Variants of a minibinder against a bacterial GCN5-related N-acetyltransferase

The target was a bacterial GCN5-related N-acetyltransferase, from a family of enzymes that transfer acetyl groups from acetyl-CoA. Its site was a mostly helical surface of aromatic and aliphatic side chains, with adjoining loops.

Target sequence, possibly one domain of the protein: MNIRTIRACELWQRTGAYYVRIQGMSKQHGITLRQEFDEHDTPDTDYILLTDDDFPVATCRFYPLSEDSAMIGRVVVLPEYRGKGLGRIVMDEAEKWLSEKGFSSAVIEARDVCVGFYRKLGYNITDDTPVYGGTFTCIRMEKELNKLN

Starting binder, 81 residues: MEKLSEEEENEVIIEVFEDFVKGIEGFFSSPKGKNASPEKRERVFDYLVKRAEKKMDEEGVSPDNKDFLLKIFEILRPEVN

Here is the predicted structure of the unmutated complex.
């Protein structure tokens, strides 16, 4: 296994991120294409991509919520690659990139089964009122980011 | 003949997108693609989209899912150049 972390800036990299989304979310969670891709998937959206020998295996996206905060979402790791720490790698790179862009906090909307994962990454519940995130109800969690200068 | 089941249709869509990903990587990540004119890069992208559309038509993918996949390709198009 030869994992590489990529800030997706080329066509094939962004296409790979979309592949992981379709493979992981549409097939394994019964989500339709119409439910998976929303208004936040634009040409301006930033994506993290993990590859194993150039094969796309994990991704996330992020977009700004304000001058100081950004949403990280659509965190997907292909089933064959789960339990190997790739979700942490994706989130760490997204947080690093957000910090470089000047954001001071990251926001996620976690399904209840994922709250433990995000807590281990330093996220805390900031609003326990459920948020409808398309197909699933989620809980809002936030993390303060270390600034890079 | 009956239409594809949801599961069958999802499998076709995954296959179509996987083929698209391989085509995109094969050209756009290579020296041939990186050195190609903007016009050639657009033509290759259009070819890959047309190939995906043809496959969806041949396999009987619903108009709804076909239109959505085509929109996804258009979100990617600005990155061609």
């Amino acid at each position: 296994m030869n994992i590489r972390t990529i800030r997706a800036c080329e066509l094939w990299q962004r296409t790979g991120a979309y592949y992981v989304r379709i493979q992981g979310m549409s097939k394994q969670h019964g989500i339709t294409l119409r439910q998976e891709f929303d208004e936040h998937d634009t040409p301006d959206t930033d994506y993290i991509l993990l590859t194993d020998d150039d094969f796309p295996v994990a991704t996330c996206r992020f977009y700004p919520l304000s001058e100081d905060s950004a949403m990280i979402g659509r965190v997907v790791v292909l089933p064959e690659y789960r339990g190997k720490g790739l979700g942490r790698i994706v989130m760490d790179e997204a947080e690093k990139w957000l910090s470089e862009k000047g954001f001071s906090s990251a926001v996620i909307e976690a399904r209840d089964v994922c709250v433990g994962f995000y807590r281990k990454l330093g996220y805390n519940i900031t609003d326990d009122t459920p948020v409808y995130g398309g197909t699933f109800t989620c809980i809002r969690m936030e993390k303060e980011l270390n600034k890079l200068n | 003949m009956e239409k594809l089941s949801e599961e069958e249709e999802n499998e076709v869509i995954i296959e179509v997108f996987e083929d698209f990903v391989k085509g995109i990587e094969g050209f756009f990540s290579s020296p041939k693609g990186k050195n190609a004119s903007p016009e050639k890069r657009e033509r290759v992208f259009d070819y890959l989209v047309k190939r995906a559309e043809k496959k969806m038509d041949e396999e009987g993918v619903s108009p709804d899912n076909k239109d959505f996949l085509l929109k996804i390709f258009e979100i990617l198009r600005p990155e061609v150049n």

The binder engaged the site mainly through helices 1 and 4, and each trial made one replacement in the running best. All structures and outcomes were computed rather than measured, so every effect on binding should be read as a prediction.

1. In the presence of I14D, predicted binding appeared greatly diminished. Binder I14, in helix 1, had rested against target K27, whereas the aspartate variant could not be placed reliably on the target. A short, charged side chain may have been a poor substitute for a nonpolar one here. The start remained the running best.

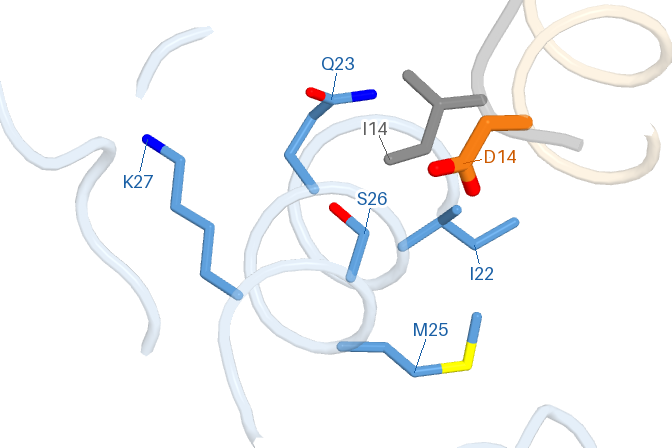
I14D, with the old side chain in gray, the new one in orange, and target I22, Q23, M25, S26 and K27 in blue. Here and below, any dashes link polar atoms that lie close in one sampled model; the discussion ignores those that don't recur across predictions.

2. When I24V was introduced into the running best, modelled binding declined. Binder I24, in helix 1, had touched target L11, W12 and T15. Valine, one carbon smaller, no longer reached T15, which suggested that it filled this largely nonpolar patch less well in this background. The replacement was dropped.

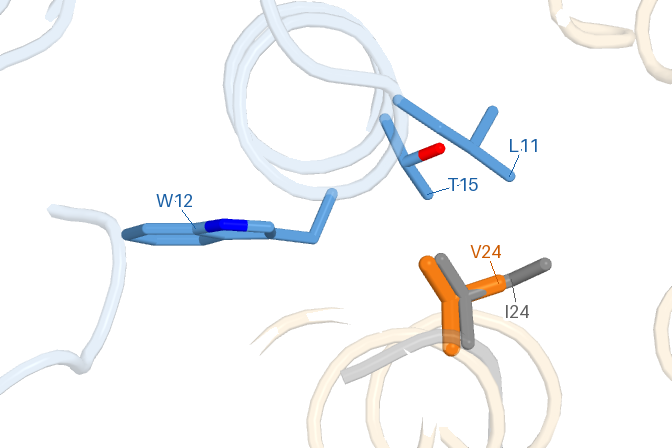
I24V beside target L11, W12 and T15.

3. I24L seemed to diminish predicted affinity sharply. Where isoleucine had fitted against target L11, W12 and T15, leucine gave no dependable bound arrangement. The two are equal in size but branch at different carbons, so shape probably mattered as well as hydrophobicity. Isoleucine stayed.

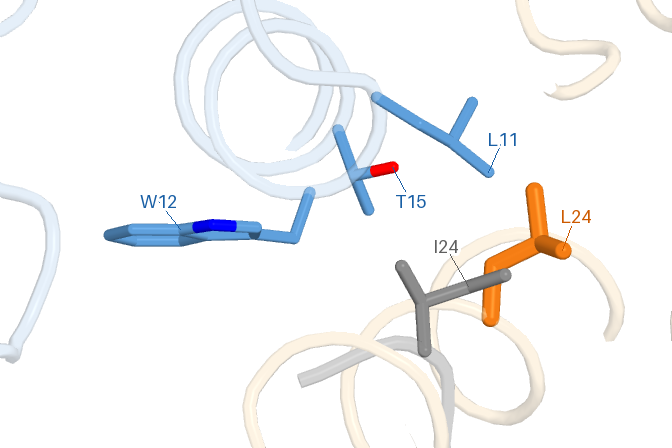
I24L beside target L11, W12 and T15.

4. E79H was worth a look, because it greatly improved predicted binding. Binder E79, in helix 4, had lain against target L11 and R14. Histidine kept those contacts and added hydrogen bonds to target R14 and the backbone of P43, while binder I14 lost touch with target K27. The gain plausibly came from a ring able both to pack and to donate or accept hydrogen bonds. This variant became the running best.

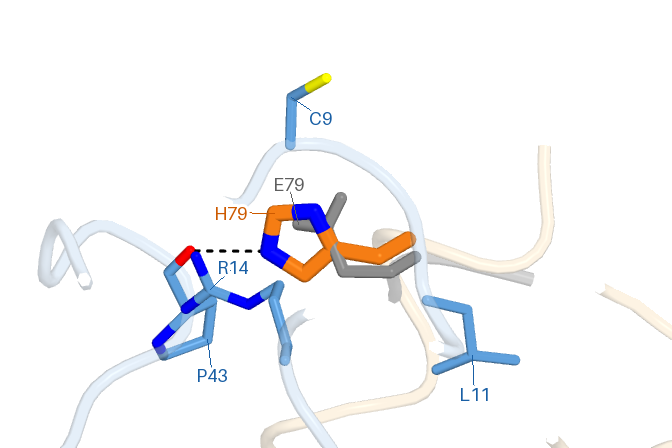
E79H with target C9, L11, R14 and P43.

5. The V21F variant, set against the running best, was predicted to be a stronger binder. Valine in helix 1 had met target T15 and Y19, and phenylalanine extended to G16 and P56 as well. Elsewhere, binder N10 gained a hydrogen bond to the backbone of target I31, and binder F17 gained contact with target T15 and Y19. Binder E18 lost a hydrogen bond to target Q23, and binder L76 parted from target L11. The ring may have used the space over the glycine, though its own contribution could not be separated from these shifts. V21F was carried forward with E79H.

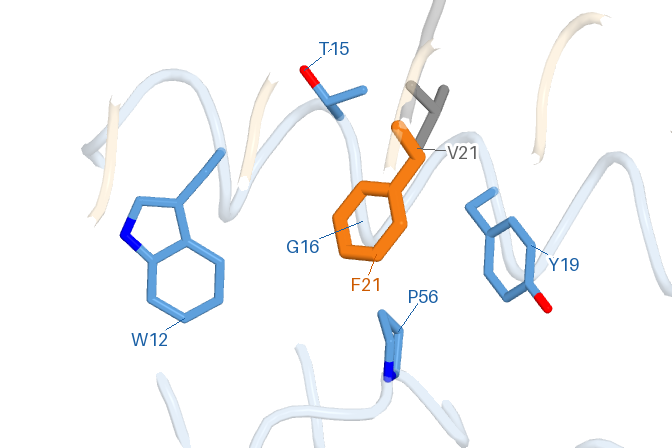
V21F with target W12, T15, G16, Y19 and P56.

6. In the presence of E25H, computed binding appeared unaffected. Binder E25, in helix 1, had touched target W12 and sat near the similarly charged D54. Histidine kept the W12 contact, removed that pairing of acids and formed a hydrogen bond to D54. These seemingly better contacts did not explain the unchanged outcome, and E25 was retained.

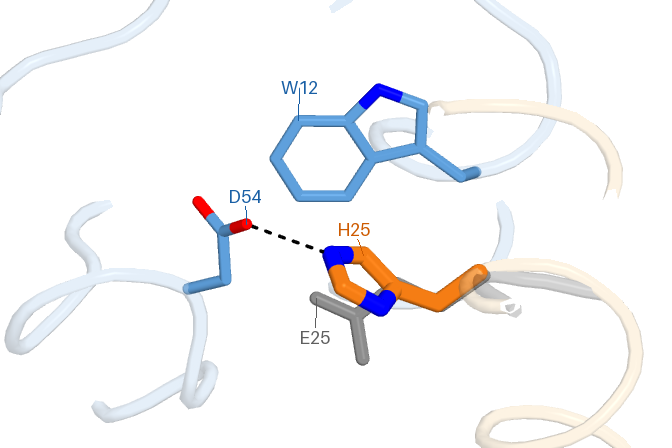
E25H near target W12 and D54.

7. When I24V was introduced into the running best, now carrying F21 and H79, predicted binding held steady. This time valine preserved the contacts with target L11, W12 and T15. Keeping T15 may explain the difference from trial 2, a sign that the cost of a replacement can depend on its surroundings. It was not adopted.

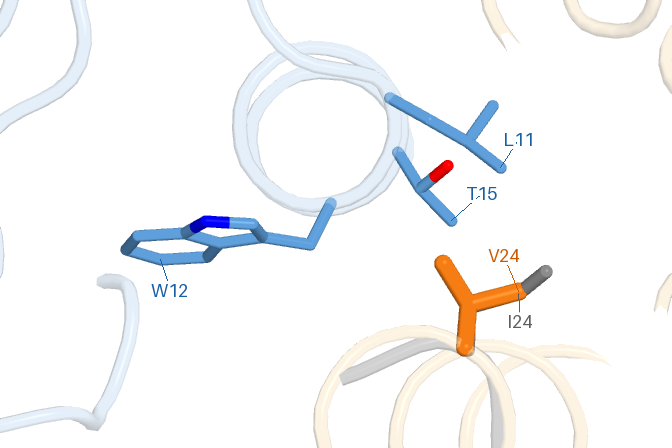
I24V with target L11, W12 and T15.

8. P78M seemed to leave modelled affinity intact. Proline and methionine at this helix 4 position both leaned on target P43, although binder I75 lost contact with target D41 in the variant. The longer, flexible side chain found no additional partner, and proline stayed.

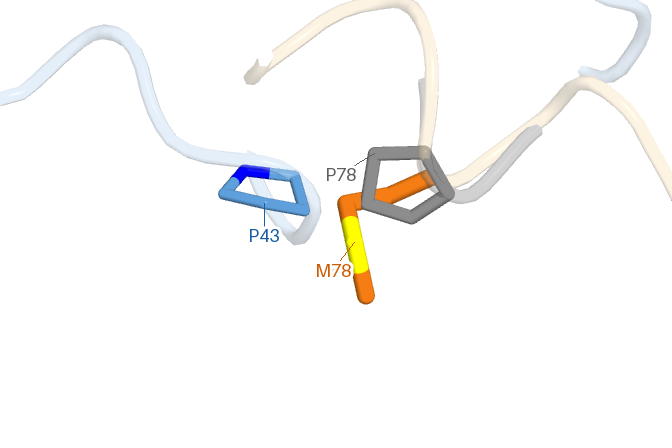
P78M next to target P43.

9. D64P was worth a look, because it did not move predicted binding despite removing a charge and stiffening the backbone. Either residue at this helix 4 position only grazed target R34, so the aspartate probably gained little from the nearby arginine. The running best was unchanged.

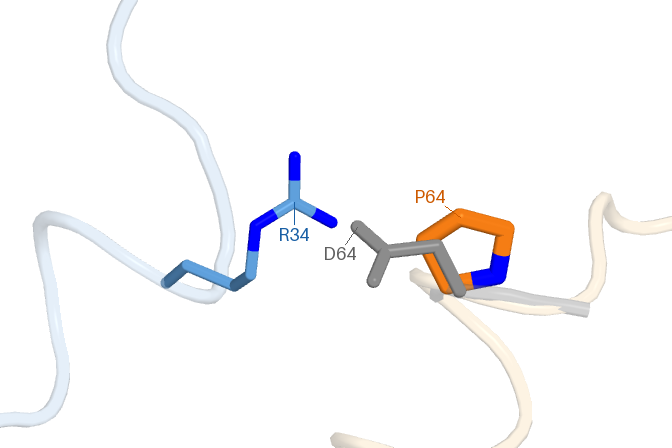
D64P near target R34.

10. The E6L variant, set against the running best, was predicted to be an equivalent binder. Glutamate, early in helix 1, had only brushed target T32, whereas leucine settled against G30 and T32. Nonpolar contact at this edge of the site was perhaps too exposed to help, and E6 was kept.

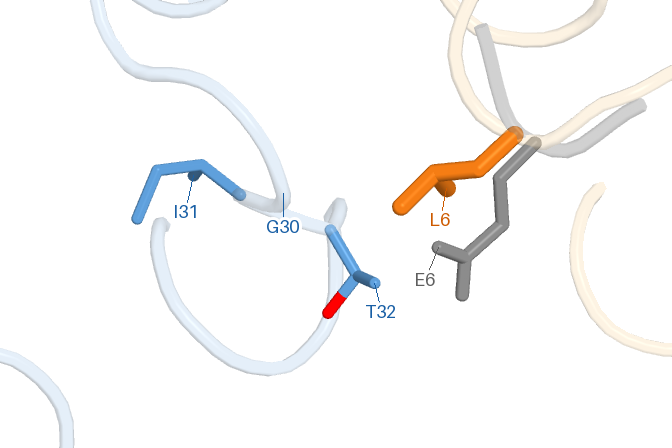
E6L with target G30, I31 and T32.

11. In the presence of F17W, modelled binding appeared unchanged. Tryptophan in helix 1 covered target T15, Y18, Y19 and I22, as phenylalanine had. Binder F21 gained contact with target W12, and binder N65 with target L33. However, binder I13 left L33, and binder N10 lost its hydrogen bond to target I31. Gains and losses may have cancelled, and F17 stayed.

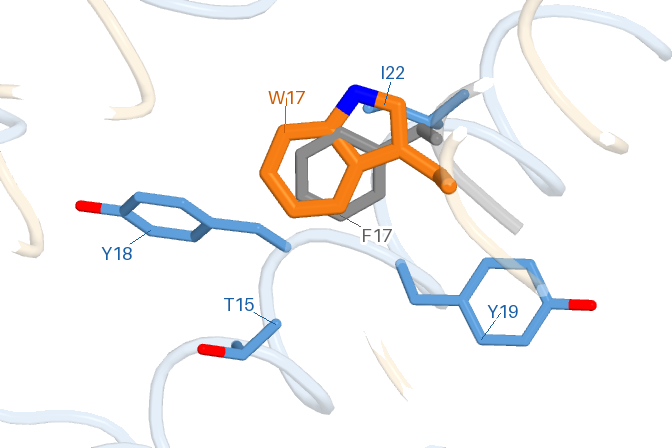
F17W among target T15, Y18, Y19 and I22.

12. When E7K was introduced into the running best, predicted binding stayed about level. Binder E7, in helix 1, had formed a hydrogen bond to target H29. Lysine found no lasting partner, and the bond from binder N10 to target I31 also disappeared. These loop contacts probably contributed little, as is common where water competes for hydrogen bonds. E7K was set aside.

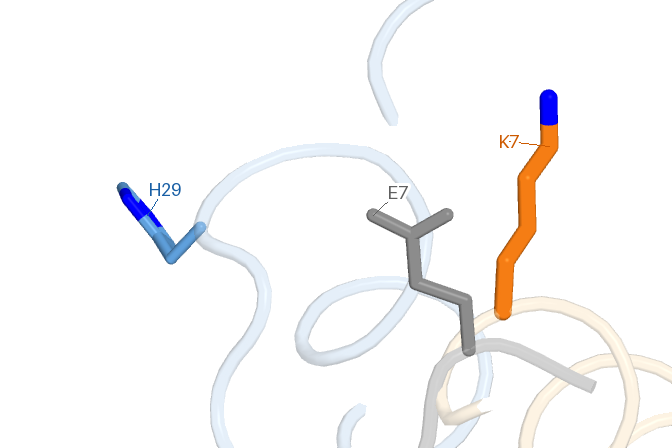
E7K near target H29.

13. E6D seemed to leave computed affinity intact. The shorter aspartate gave up glutamate's marginal contact with target T32. Together with E6L, this suggested that binder position 6 had little influence on the interface. The running best stood.

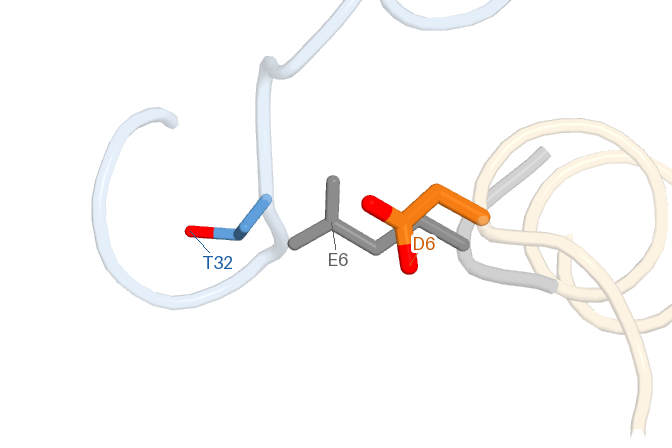
E6D near target T32.

14. F17V was worth a look, because it left predicted binding about the same without the aromatic ring. Valine held on to target Y19 and I22 but not T15 or Y18. Binder F21 exchanged target Y19 for W12, binder I13 left target L33, and binder N10 lost its bond to target I31. Position 17 apparently tolerated nonpolar side chains of very different sizes, though the contacts did not show why these losses cost so little. F17 was retained.

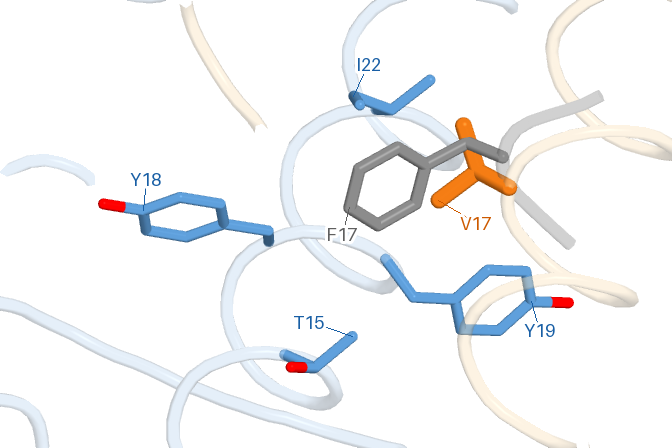
F17V among target T15, Y18, Y19 and I22.

15. The F21A variant, set against the running best, was modelled as a comparable binder. Alanine touched only target Y19, giving up T15, G16 and P56. Since phenylalanine had outperformed valine, side-chain size and contact could not explain the series. One possibility was that β-branched valine suited this part of helix 1 less well than either alternative. F21 stayed.

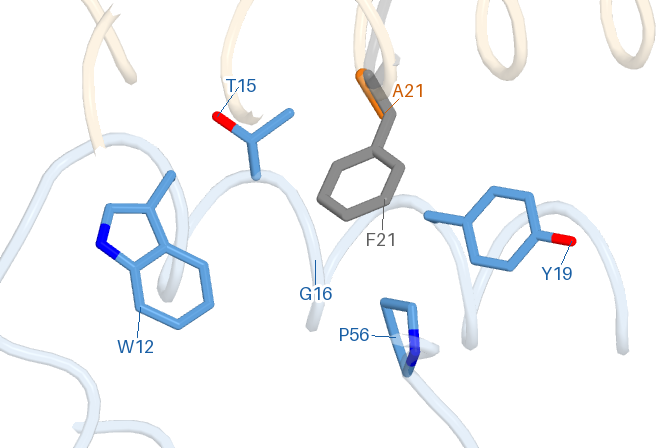
F21A with target W12, T15, G16, Y19 and P56.

16. In the presence of E18D, predicted binding appeared unaffected. Both acids lay against target Y19 from helix 1, so the extra length of glutamate seemed unnecessary for that contact. The replacement was not carried forward.

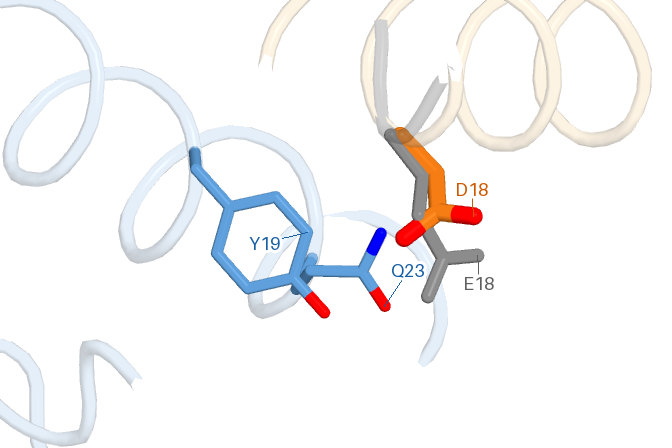
E18D near target Y19 and Q23.

The overall best design was the trial 5 variant, combining E79H and V21F. It was predicted to bind far better than the start, and its interface was modelled with confidence.

Final sequence: MEKLSEEEENEVIIEVFEDFFKGIEGFFSSPKGKNASPEKRERVFDYLVKRAEKKMDEEGVSPDNKDFLLKIFEILRPHVN

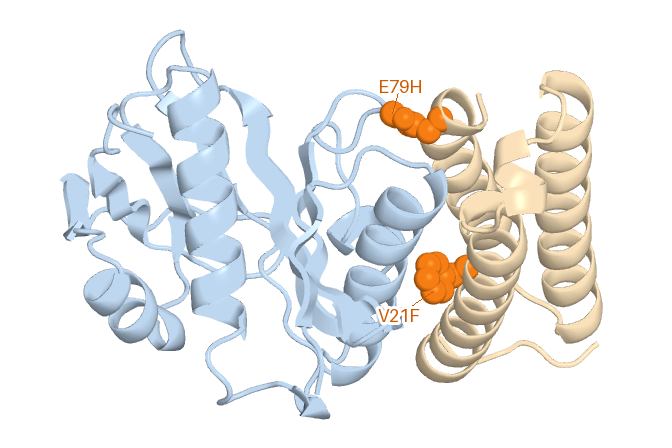
The whole final complex, with the target in pale blue, the binder in pale orange, and the side chains introduced by V21F and E79H as orange spheres.

The predictions favored a largely nonpolar binder face with well-placed hydrogen bonding at position 79. In helix 1, binder F17, F21, I24 and F28 covered the target helix bearing L11, W12, T15, Y18 and Y19. In helix 4, binder F68, I72, I75 and L76 spread over a surface including target Y18, L33, F37 and P43, though these binder positions were never varied. The strongest preference was for histidine over glutamate at binder position 79, where it bonded to target R14 and the P43 backbone.

Along helix 1, the predictions favored isoleucine at position 14, finally against target I22 and S26, and at position 24. Phenylalanine was preferred to valine at 21, with alanine about as good as phenylalanine, while 17 accepted small or large nonpolar side chains. The replacements tried at binder positions 6, 7, 18, 25, 64 and 78 made little predicted difference. The choices to avoid, on these predictions, were aspartate at 14, leucine at 24 and, depending on the background, valine at 24.